# Shaping a minibinder against a STAS/SEC14 domain-containing protein

The target is a STAS/SEC14 domain-containing protein from Chondromyces, possibly a single domain of it.

Target sequence: MFLIKVDRIRALVLCTLWGRIELDEMRRFDTEFGDALTCLQGRNIRINADFRGLKPVAPQIAEILRRRQEHALDCGATKIAEVADSEVLSLQLTRIARESGADRITRRFPTDLAARVWLLDDQA

Starting design: HKSASDELLDLMIALREEKSKPPANPEAKERRIDALYDRLLEIAQRIPDEEFDKFERRFQQYVRERRRQ

Folding the sequences together gives this model.
């Protein structure tokens, strides 16, 4: 399952993924997330990705995340906050961020509050 | 006879131990880490959600017990 919200005022993308997400649903996420990035292109984009309750993903799904992290960088994203509660998923996310180059702007937090505080801080 | 949850736990412990080793041979260390990671994901993809959740609780307990007061 997934949910995407866009805060156009702050150029903020909020997404939540949870459960055993299948490829068909992930392709819908891919389209909606890509549209959100394109909508905000050129702005100081900040992304909050809440992965609490997400099970480890198949390689094809990991590739979608990798490509969209590259896309986010190309659109001008400056901060990616990831909220995660799974050790295995956190290992996956670390490898994905390294492969996309987004690791330089990504931080992972155990709680939504910690992520929000860092994400909305205007310092680099 | 090992459950999938037991296998995941053993793999996570092995991965943690491998990462903590001094890198006498960095390439061999990376190959061992990659092999453990690949096996971990293979099991995690096919395991029932309840067994996966049990594994994660057990691993968190393992980490807490290894931290000294």
């Amino acid at each position: 399952m997934f949910l995407i919200k866009v805060d156009r005022i702050r150029a903020l993308v909020l997404c939540t993924l949870w459960g055993r997400i299948e490829l068909d649903e992930m392709r819908r996420f891919d389209t909606e997330f890509g549209d959100a990035l394109t909508c905000l292109q050129g702005r100081n984009i900040r992304i909050n990705a809440d992965f609490r309750g997400l099970k480890p993903v198949a390689p094809q799904i990991a590739e979608i995340l990798r490509r969209r992290q590259e896309h986010a960088l190309d659109c001008g994203a400056t901060k990616i906050a990831e909220v995660a509660d799974s050790e295995v998923l956190s290992l996956q996310l670390t490898r994905i961020a390294r492969e996309s180059g987004a690791d330089r702007i990504t931080r992972r937090f155990p709680t939504d509050l910690a992520a929000r505080v860092w994400l909305l801080d205007d310092q680099a | 006879h090992k459950s999938a949850s037991d296998e995941l736990l053993d793999l996570m412990i092995a991965l943690r131990e491998e990462k903590s080793k001094p890198p006498a041979n960095p390439e061999a260390k990376e190959r061992r880490i990659d092999a453990l990671y690949d096996r971990l994901l293979e099991i995690a993809q096919r395991i029932p959600d309840e067994e996966f959740d049990k594994f994660e609780r057990r691993f968190q307990q393992y980490v807490r017990e290894r931290r000294r007061q």

All structures and binding effects here are computed, and none is an experimental finding.

The 69-residue binder has three helices. From helix 2, Tyr37 lies against the target's helical Leu91, Gln92 and Arg95, Asp34 pairs with Arg95, and Gln45 hydrogen-bonds to the target's Pro56–Ala58 loop. From helix 3, Phe52 covers target Lys55, Pro56 and Val88, while Asp49 and Asp53 form salt bridges with target Arg20 and Lys55. Binder Glu56 hydrogen-bonds to target Ser86 and the backbone of Glu87 and Val88.

Mutations are always in the binder, and each design is compared with the template, the best design up to that point.

## 1. Positions 19 and 47

Mutating lysine 19 to phenylalanine and isoleucine 47 to methionine is predicted to strengthen binding. Lys19 only grazes target Leu91, whereas the phenyl ring rests against it, a plausible hydrophobic gain. Met47 keeps the backbone hydrogen bond to target Arg20. Neither mutation is tested alone, and both enter the template.

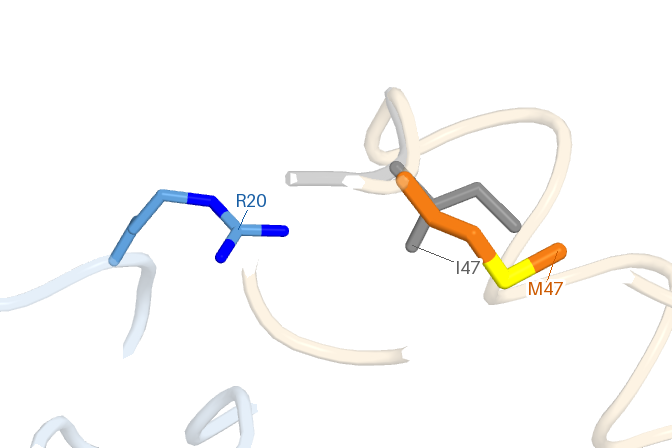
Isoleucine 47 to methionine near target Arg20, with the old side chain gray, the new one orange and target residues blue. Only one of the repeated predictions is pictured each time, with dashes for its possible hydrogen bonds; the text follows the consensus of the predictions, so the two can differ.

## 2. Positions 15, 40, 41 and 56

With leucine 15 to valine, leucine 40 to glutamine, leucine 41 to isoleucine and glutamate 56 to glutamine, the design ranks far lower. It cannot be placed reliably, so we can only reason from the template. Gln40 makes a hydrophobic contact with target Val88 polar, and Gln56 removes a charge that suits the backbone amides starting the target helix.

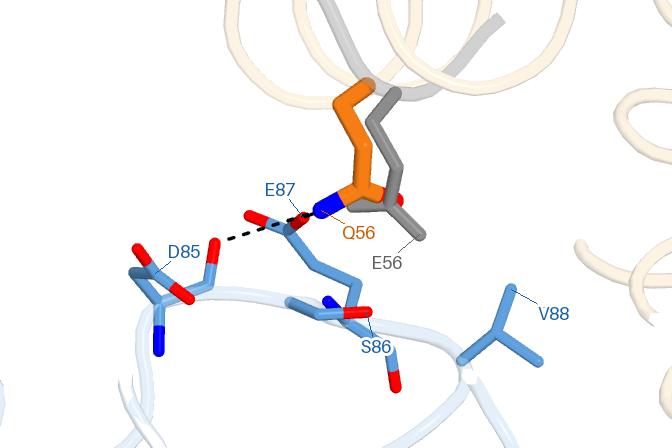
Glutamate 56 to glutamine beside target Asp85, Ser86, Glu87 and Val88.

## 3. Positions 34, 47, 49 and 56

Aspartate 34 to glutamate, methionine 47 to tryptophan, aspartate 49 to glutamine and glutamate 56 to serine leave predicted binding much weaker. No dependable binding mode emerges. Gln49 cannot form the salt bridge to target Arg20, and Ser56 is probably too short to replace the glutamate's hydrogen bonds.

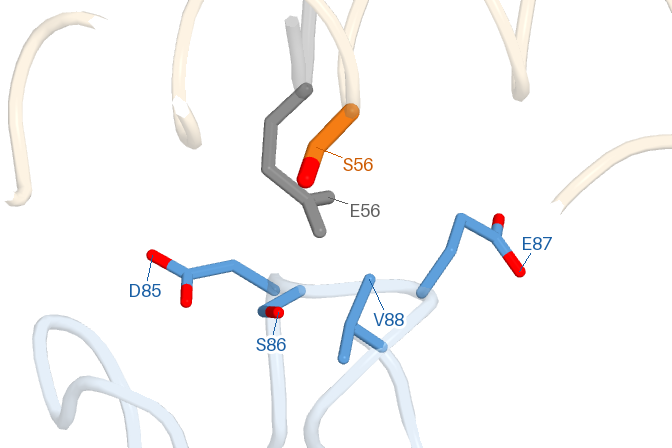
Glutamate 56 to serine, overlaid on the template's pose, with target Asp85 through Val88.

## 4. Positions 37 and 60

Changing tyrosine 37 to asparagine and glutamine 60 to asparagine is predicted to weaken binding greatly. The tyrosine spans target Leu91, Gln92 and Arg95, while Asn37 merely brushes Leu91 and Arg95. Asn60, one carbon shorter than glutamine, loses the template's hydrogen bond to the backbone of target Asp85. Both losses suggest insufficient reach.

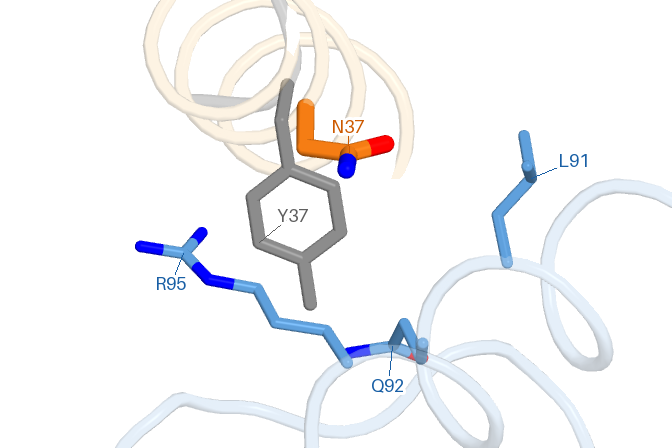
Tyrosine 37 to asparagine facing target Leu91, Gln92 and Arg95.

## 5. Positions 19, 41, 45 and 56

The design carrying phenylalanine 19 to tryptophan, leucine 41 to phenylalanine, glutamine 45 to asparagine and glutamate 56 to aspartate ranks lower. Trp19 leaves target Leu91 for Arg98. Phe41 adds contacts with target Val88 and Leu91, but binder Tyr37 and Leu40 each lose one, perhaps through crowding. Asn45 still bonds to the target loop and Asp56 keeps the glutamate's partners, so the contacts show no clear culprit.

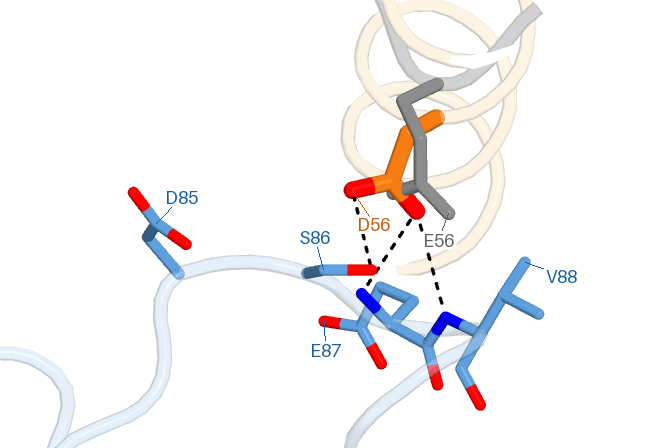
Glutamate 56 to aspartate alongside target Asp85 through Val88.

## 6. Positions 19, 33, 37 and 44

Phenylalanine 19 to arginine, isoleucine 33 to tryptophan, tyrosine 37 to lysine and alanine 44 to methionine give a design predicted to bind far worse. Its position on the target is uncertain. Both aromatic rings against target Leu91 become positive side chains, and Lys37 may also repel target Arg95.

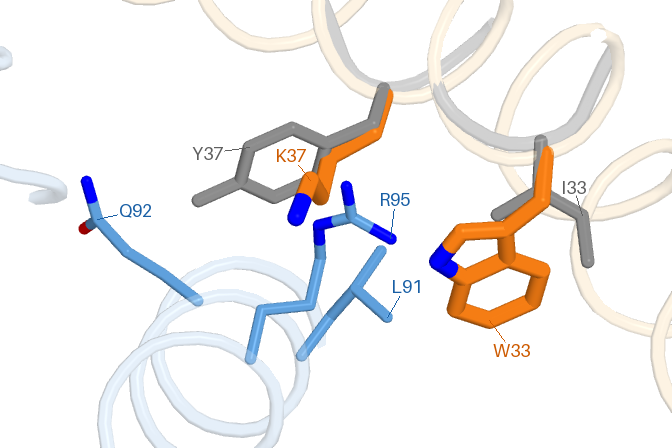
Tyrosine 37 to lysine and isoleucine 33 to tryptophan, superposed on the template's pose, near target Leu91, Gln92 and Arg95.

## 7. Positions 30 and 41

After glutamate 30 to alanine and leucine 41 to arginine, predicted binding is far weaker. There is no trustworthy pose to inspect. In the template, Glu30 hardly reaches target Arg95, while Leu41 sits against target Gln92. A long, charged arginine may fit poorly there, though the two mutations cannot be separated.

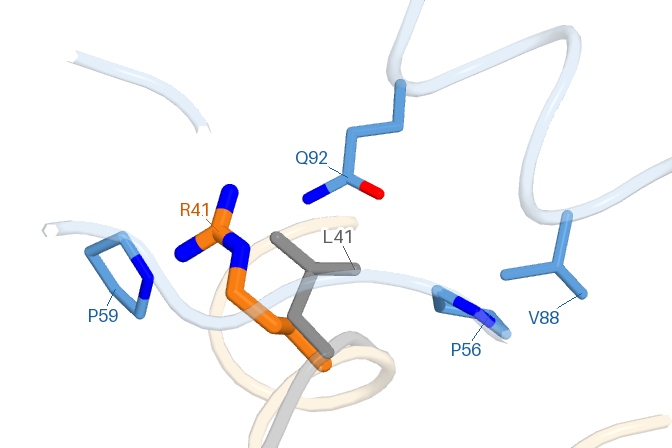
Leucine 41 to arginine, placed on the template's pose, among target Pro56, Pro59, Val88 and Gln92.

## 8. Positions 19, 37, 52 and 56

Combining phenylalanine 19 to methionine, tyrosine 37 to serine, phenylalanine 52 to lysine and glutamate 56 to histidine ranks much lower. The prediction settles on no convincing arrangement. Three interface rings and the carboxylate facing target Ser86 go at once, and Lys52 would bring positive charge beside target Lys55.

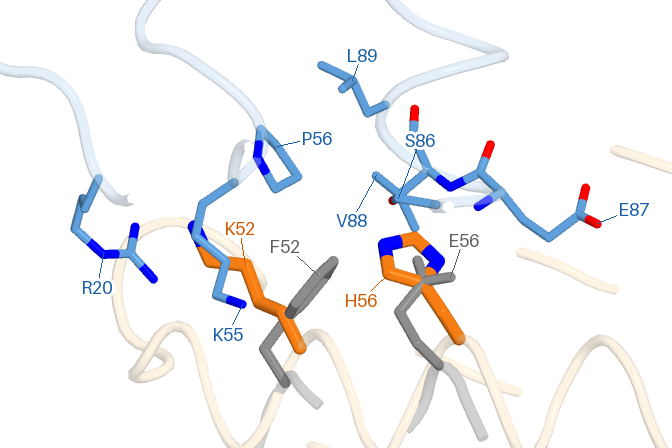
Glutamate 56 to histidine and phenylalanine 52 to lysine, overlaid on the template's pose, with target Arg20, Lys55, Pro56 and Ser86 through Leu89.

## 9. Positions 15, 40, 49 and 52

Leucine 15 to glutamate, leucine 40 to isoleucine, aspartate 49 to serine and phenylalanine 52 to tryptophan are predicted to weaken binding sharply. Trp52 keeps the phenylalanine's partners, but Ser49 gives up target Arg20, and binder Asp53 loses its salt bridge to Lys55. Ile40 draws back from target Val88, and Glu15 contacts Leu91 as binder Phe19 leaves it. The lost charge pairs are a likely cost.

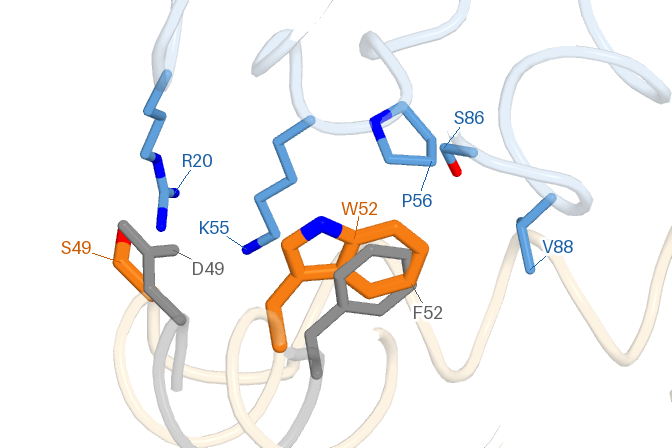
Phenylalanine 52 to tryptophan and aspartate 49 to serine near target Arg20, Lys55, Pro56, Ser86 and Val88.

## 10. Positions 30, 45, 53 and 56

With glutamate 30 to arginine, glutamine 45 to glycine, aspartate 53 to asparagine and glutamate 56 to aspartate, the design is predicted to bind much worse. Its placement is unreliable. Gly45 has no side chain to lay along target Val57 and Ala58, and neutral Asn53 cannot form a salt bridge with target Lys55.

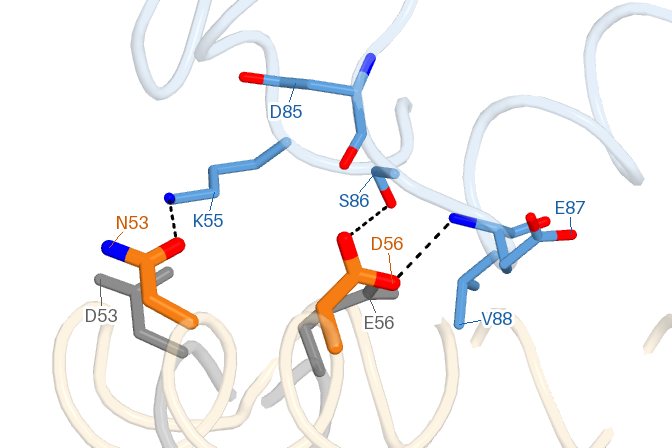
Glutamate 56 to aspartate and aspartate 53 to asparagine, with target Lys55 and Asp85 through Val88.

## 11. Positions 37, 45 and 53

Tyrosine 37 to histidine, glutamine 45 to arginine and aspartate 53 to glycine rank far below the template. The smaller His37 ring keeps target Leu91 and Arg95 but misses Gln92. Arg45 lies along the target's Pro56–Ala58 loop without the glutamine's hydrogen bonds, and Gly53 abandons target Lys55. These scattered losses probably add up.

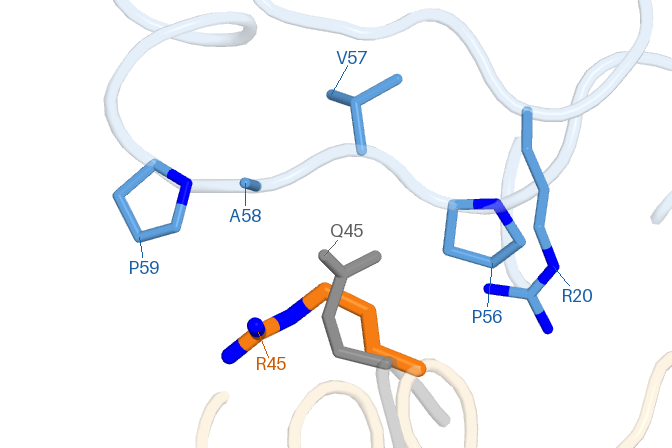
Glutamine 45 to arginine beside target Arg20 and Pro56 through Pro59.

## 12. Positions 44, 49, 52 and 53

Alanine 44 to lysine, aspartate 49 to tyrosine, phenylalanine 52 to arginine and aspartate 53 to serine make predicted binding much weaker. No credible complex results. Two acids disappear and two bases arrive opposite target Arg20 and Lys55, plausibly turning attraction into repulsion.

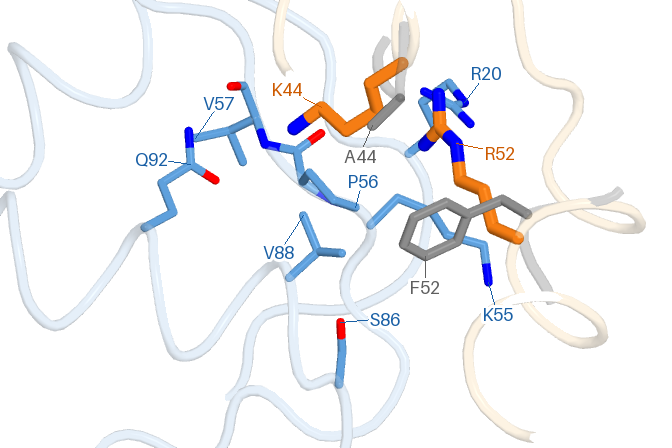
Alanine 44 to lysine and phenylalanine 52 to arginine, superposed on the template's pose, near target Arg20, Lys55, Pro56 and Val88.

## 13. Positions 38, 45 and 60

With aspartate 38 to glutamine, glutamine 45 to methionine and glutamine 60 to lysine, the design is predicted to bind better. Met45 trades side-chain hydrogen bonds for packing along target Pro56, Val57 and Ala58, and its backbone bonds to Arg20. A flexible, nonpolar chain seems to suit this loop. Lys60 keeps the bond to target Asp85 and adds contact with Glu87, where positive charge should be welcome. Position 38 has no lasting contact either way. All three mutations join the template.

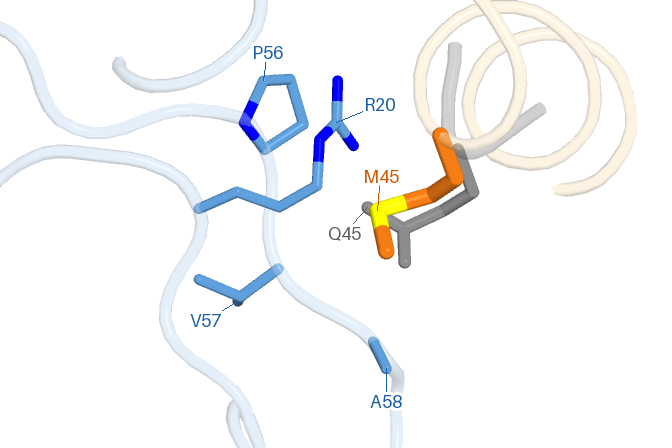
Glutamine 45 to methionine with target Arg20, Pro56, Val57 and Ala58.

## 14. Positions 34, 44, 55 and 60

Aspartate 34 to glutamate, alanine 44 to lysine, phenylalanine 55 to valine and lysine 60 to glutamine send the design far lower in rank. Its pose is too uncertain to read. Lys44 puts bulk and charge where alanine sits close to target Arg20, Pro56 and Val88, and Gln60 removes the positive charge beside target Glu87. Either could contribute.

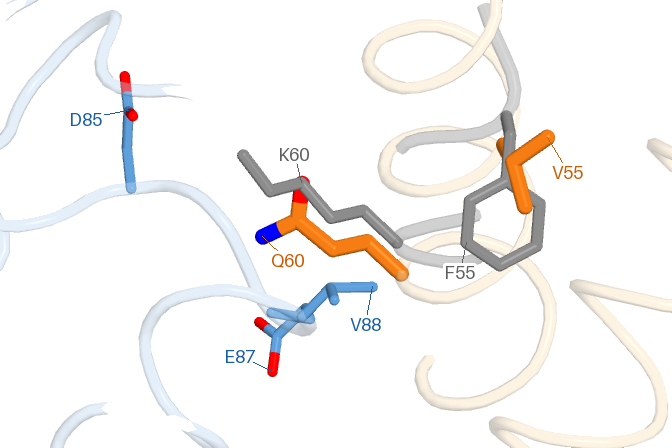
Lysine 60 to glutamine and phenylalanine 55 to valine, placed on the template's pose, near target Asp85, Glu87 and Val88.

## 15. Positions 35, 53 and 56

For alanine 35 to serine, aspartate 53 to lysine and glutamate 56 to aspartate, predicted binding is weaker. Position 35 stays off the interface, while reversing the charge at 53 breaks the salt bridge to target Lys55. Asp56 holds target Ser86 but loses the backbone bonds to Glu87 and Val88. Since it keeps them in design 5, the shorter acid's reach may be marginal.

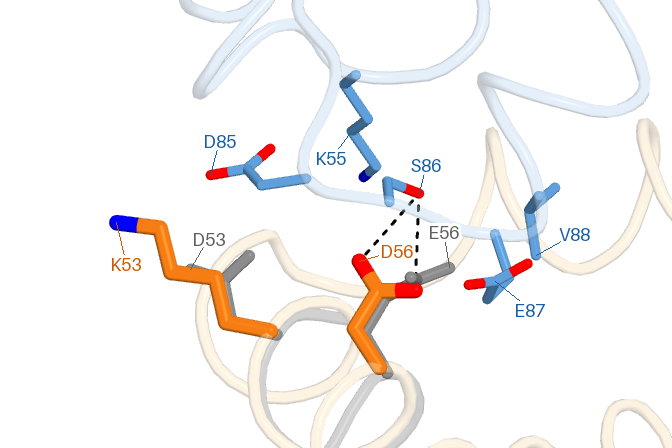
Glutamate 56 to aspartate and aspartate 53 to lysine, with target Lys55 and Asp85 through Val88.

## 16. Positions 30, 47 and 56

Glutamate 30 to isoleucine, methionine 47 to glutamine and glutamate 56 to glutamine are predicted to weaken binding considerably. Ile30 drops a salt bridge that Glu30 makes with target Arg95 in this template, while Gln47 keeps the backbone bond to Arg20. Gln56 retains bonds to target Ser86 and Glu87 but loses Val88, consistent with an amide capping the helix less well than a carboxylate.

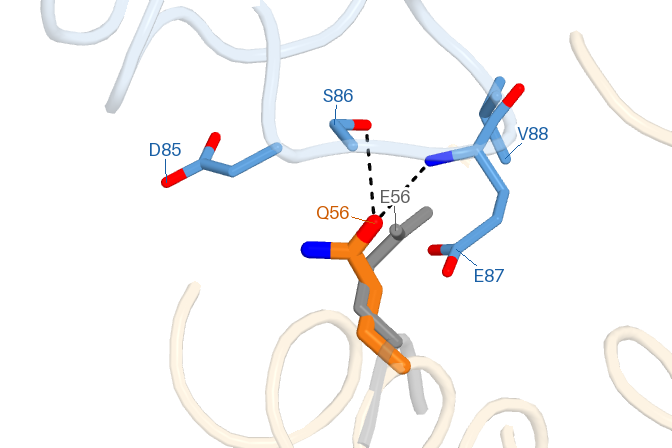
Glutamate 56 to glutamine facing target Asp85 through Val88.

## 17. Positions 7, 30, 41 and 63

The design with glutamate 7 to glutamine, glutamate 30 to lysine, leucine 41 to valine and valine 63 to leucine ranks higher. Leu63 reaches target Glu87, which the valine does not. The smaller Val41 eases away from target Gln92, and binder Ala44 settles against Pro56. Gln7 and Lys30 make no lasting contacts, so the Glu30 salt bridge to target Arg95 appears dispensable. No single mutation can take the credit, and all four are kept.

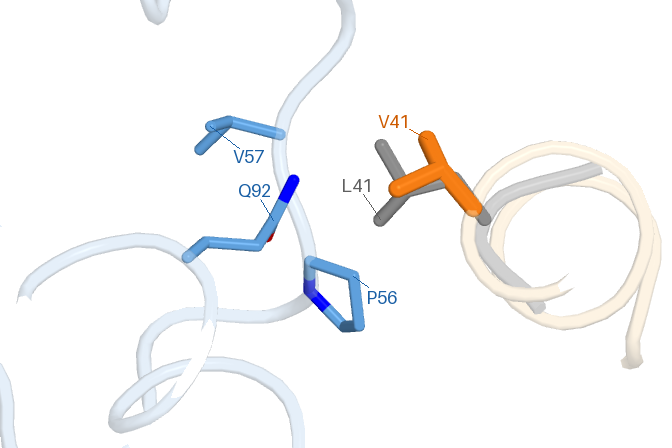
Leucine 41 to valine near target Pro56, Val57 and Gln92.

## What the target wants

Design 17, which includes the mutations from designs 1 and 13, is the best overall. It ranks far above the start, and its predicted interface is confident.

Final design: HKSASDQLLDLMIALREEFSKPPANPEAKKRRIDALYQRLVEIAMRMPDEEFDKFERRFKQYLRERRRQ

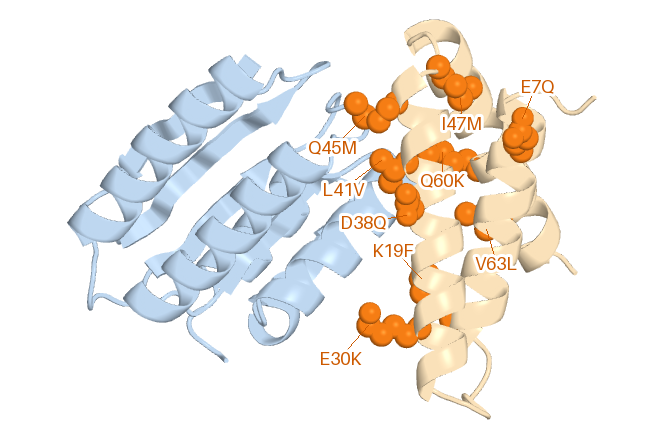
The whole final complex, with the target pale blue, the binder pale orange and side chains that differ from the start as orange spheres.

Because mutations come in groups, these preferences are inferences. The predictions favor glutamate at binder position 56, capping the target helix at Ser86–Val88, and aspartates at 34, 49 and 53, paired with target Arg95, Arg20 and Lys55.

They also favor hydrophobic cover from the binder: Tyr37 across target Leu91, Gln92 and Arg95, Phe19 on Leu91, Leu40 and Phe52 on Val88, and Met45 along Pro56–Ala58. Small residues suit binder positions 41 and 44, while Phe59, Lys60 and Leu63 surround target Glu87.

The changes to avoid, as modelled, are shortening or neutralizing binder Glu56, replacing the Tyr37 or Phe52 rings, removing the acids at 49 and 53, enlarging Ala44, and bringing positive charge against target Arg20 and Lys55.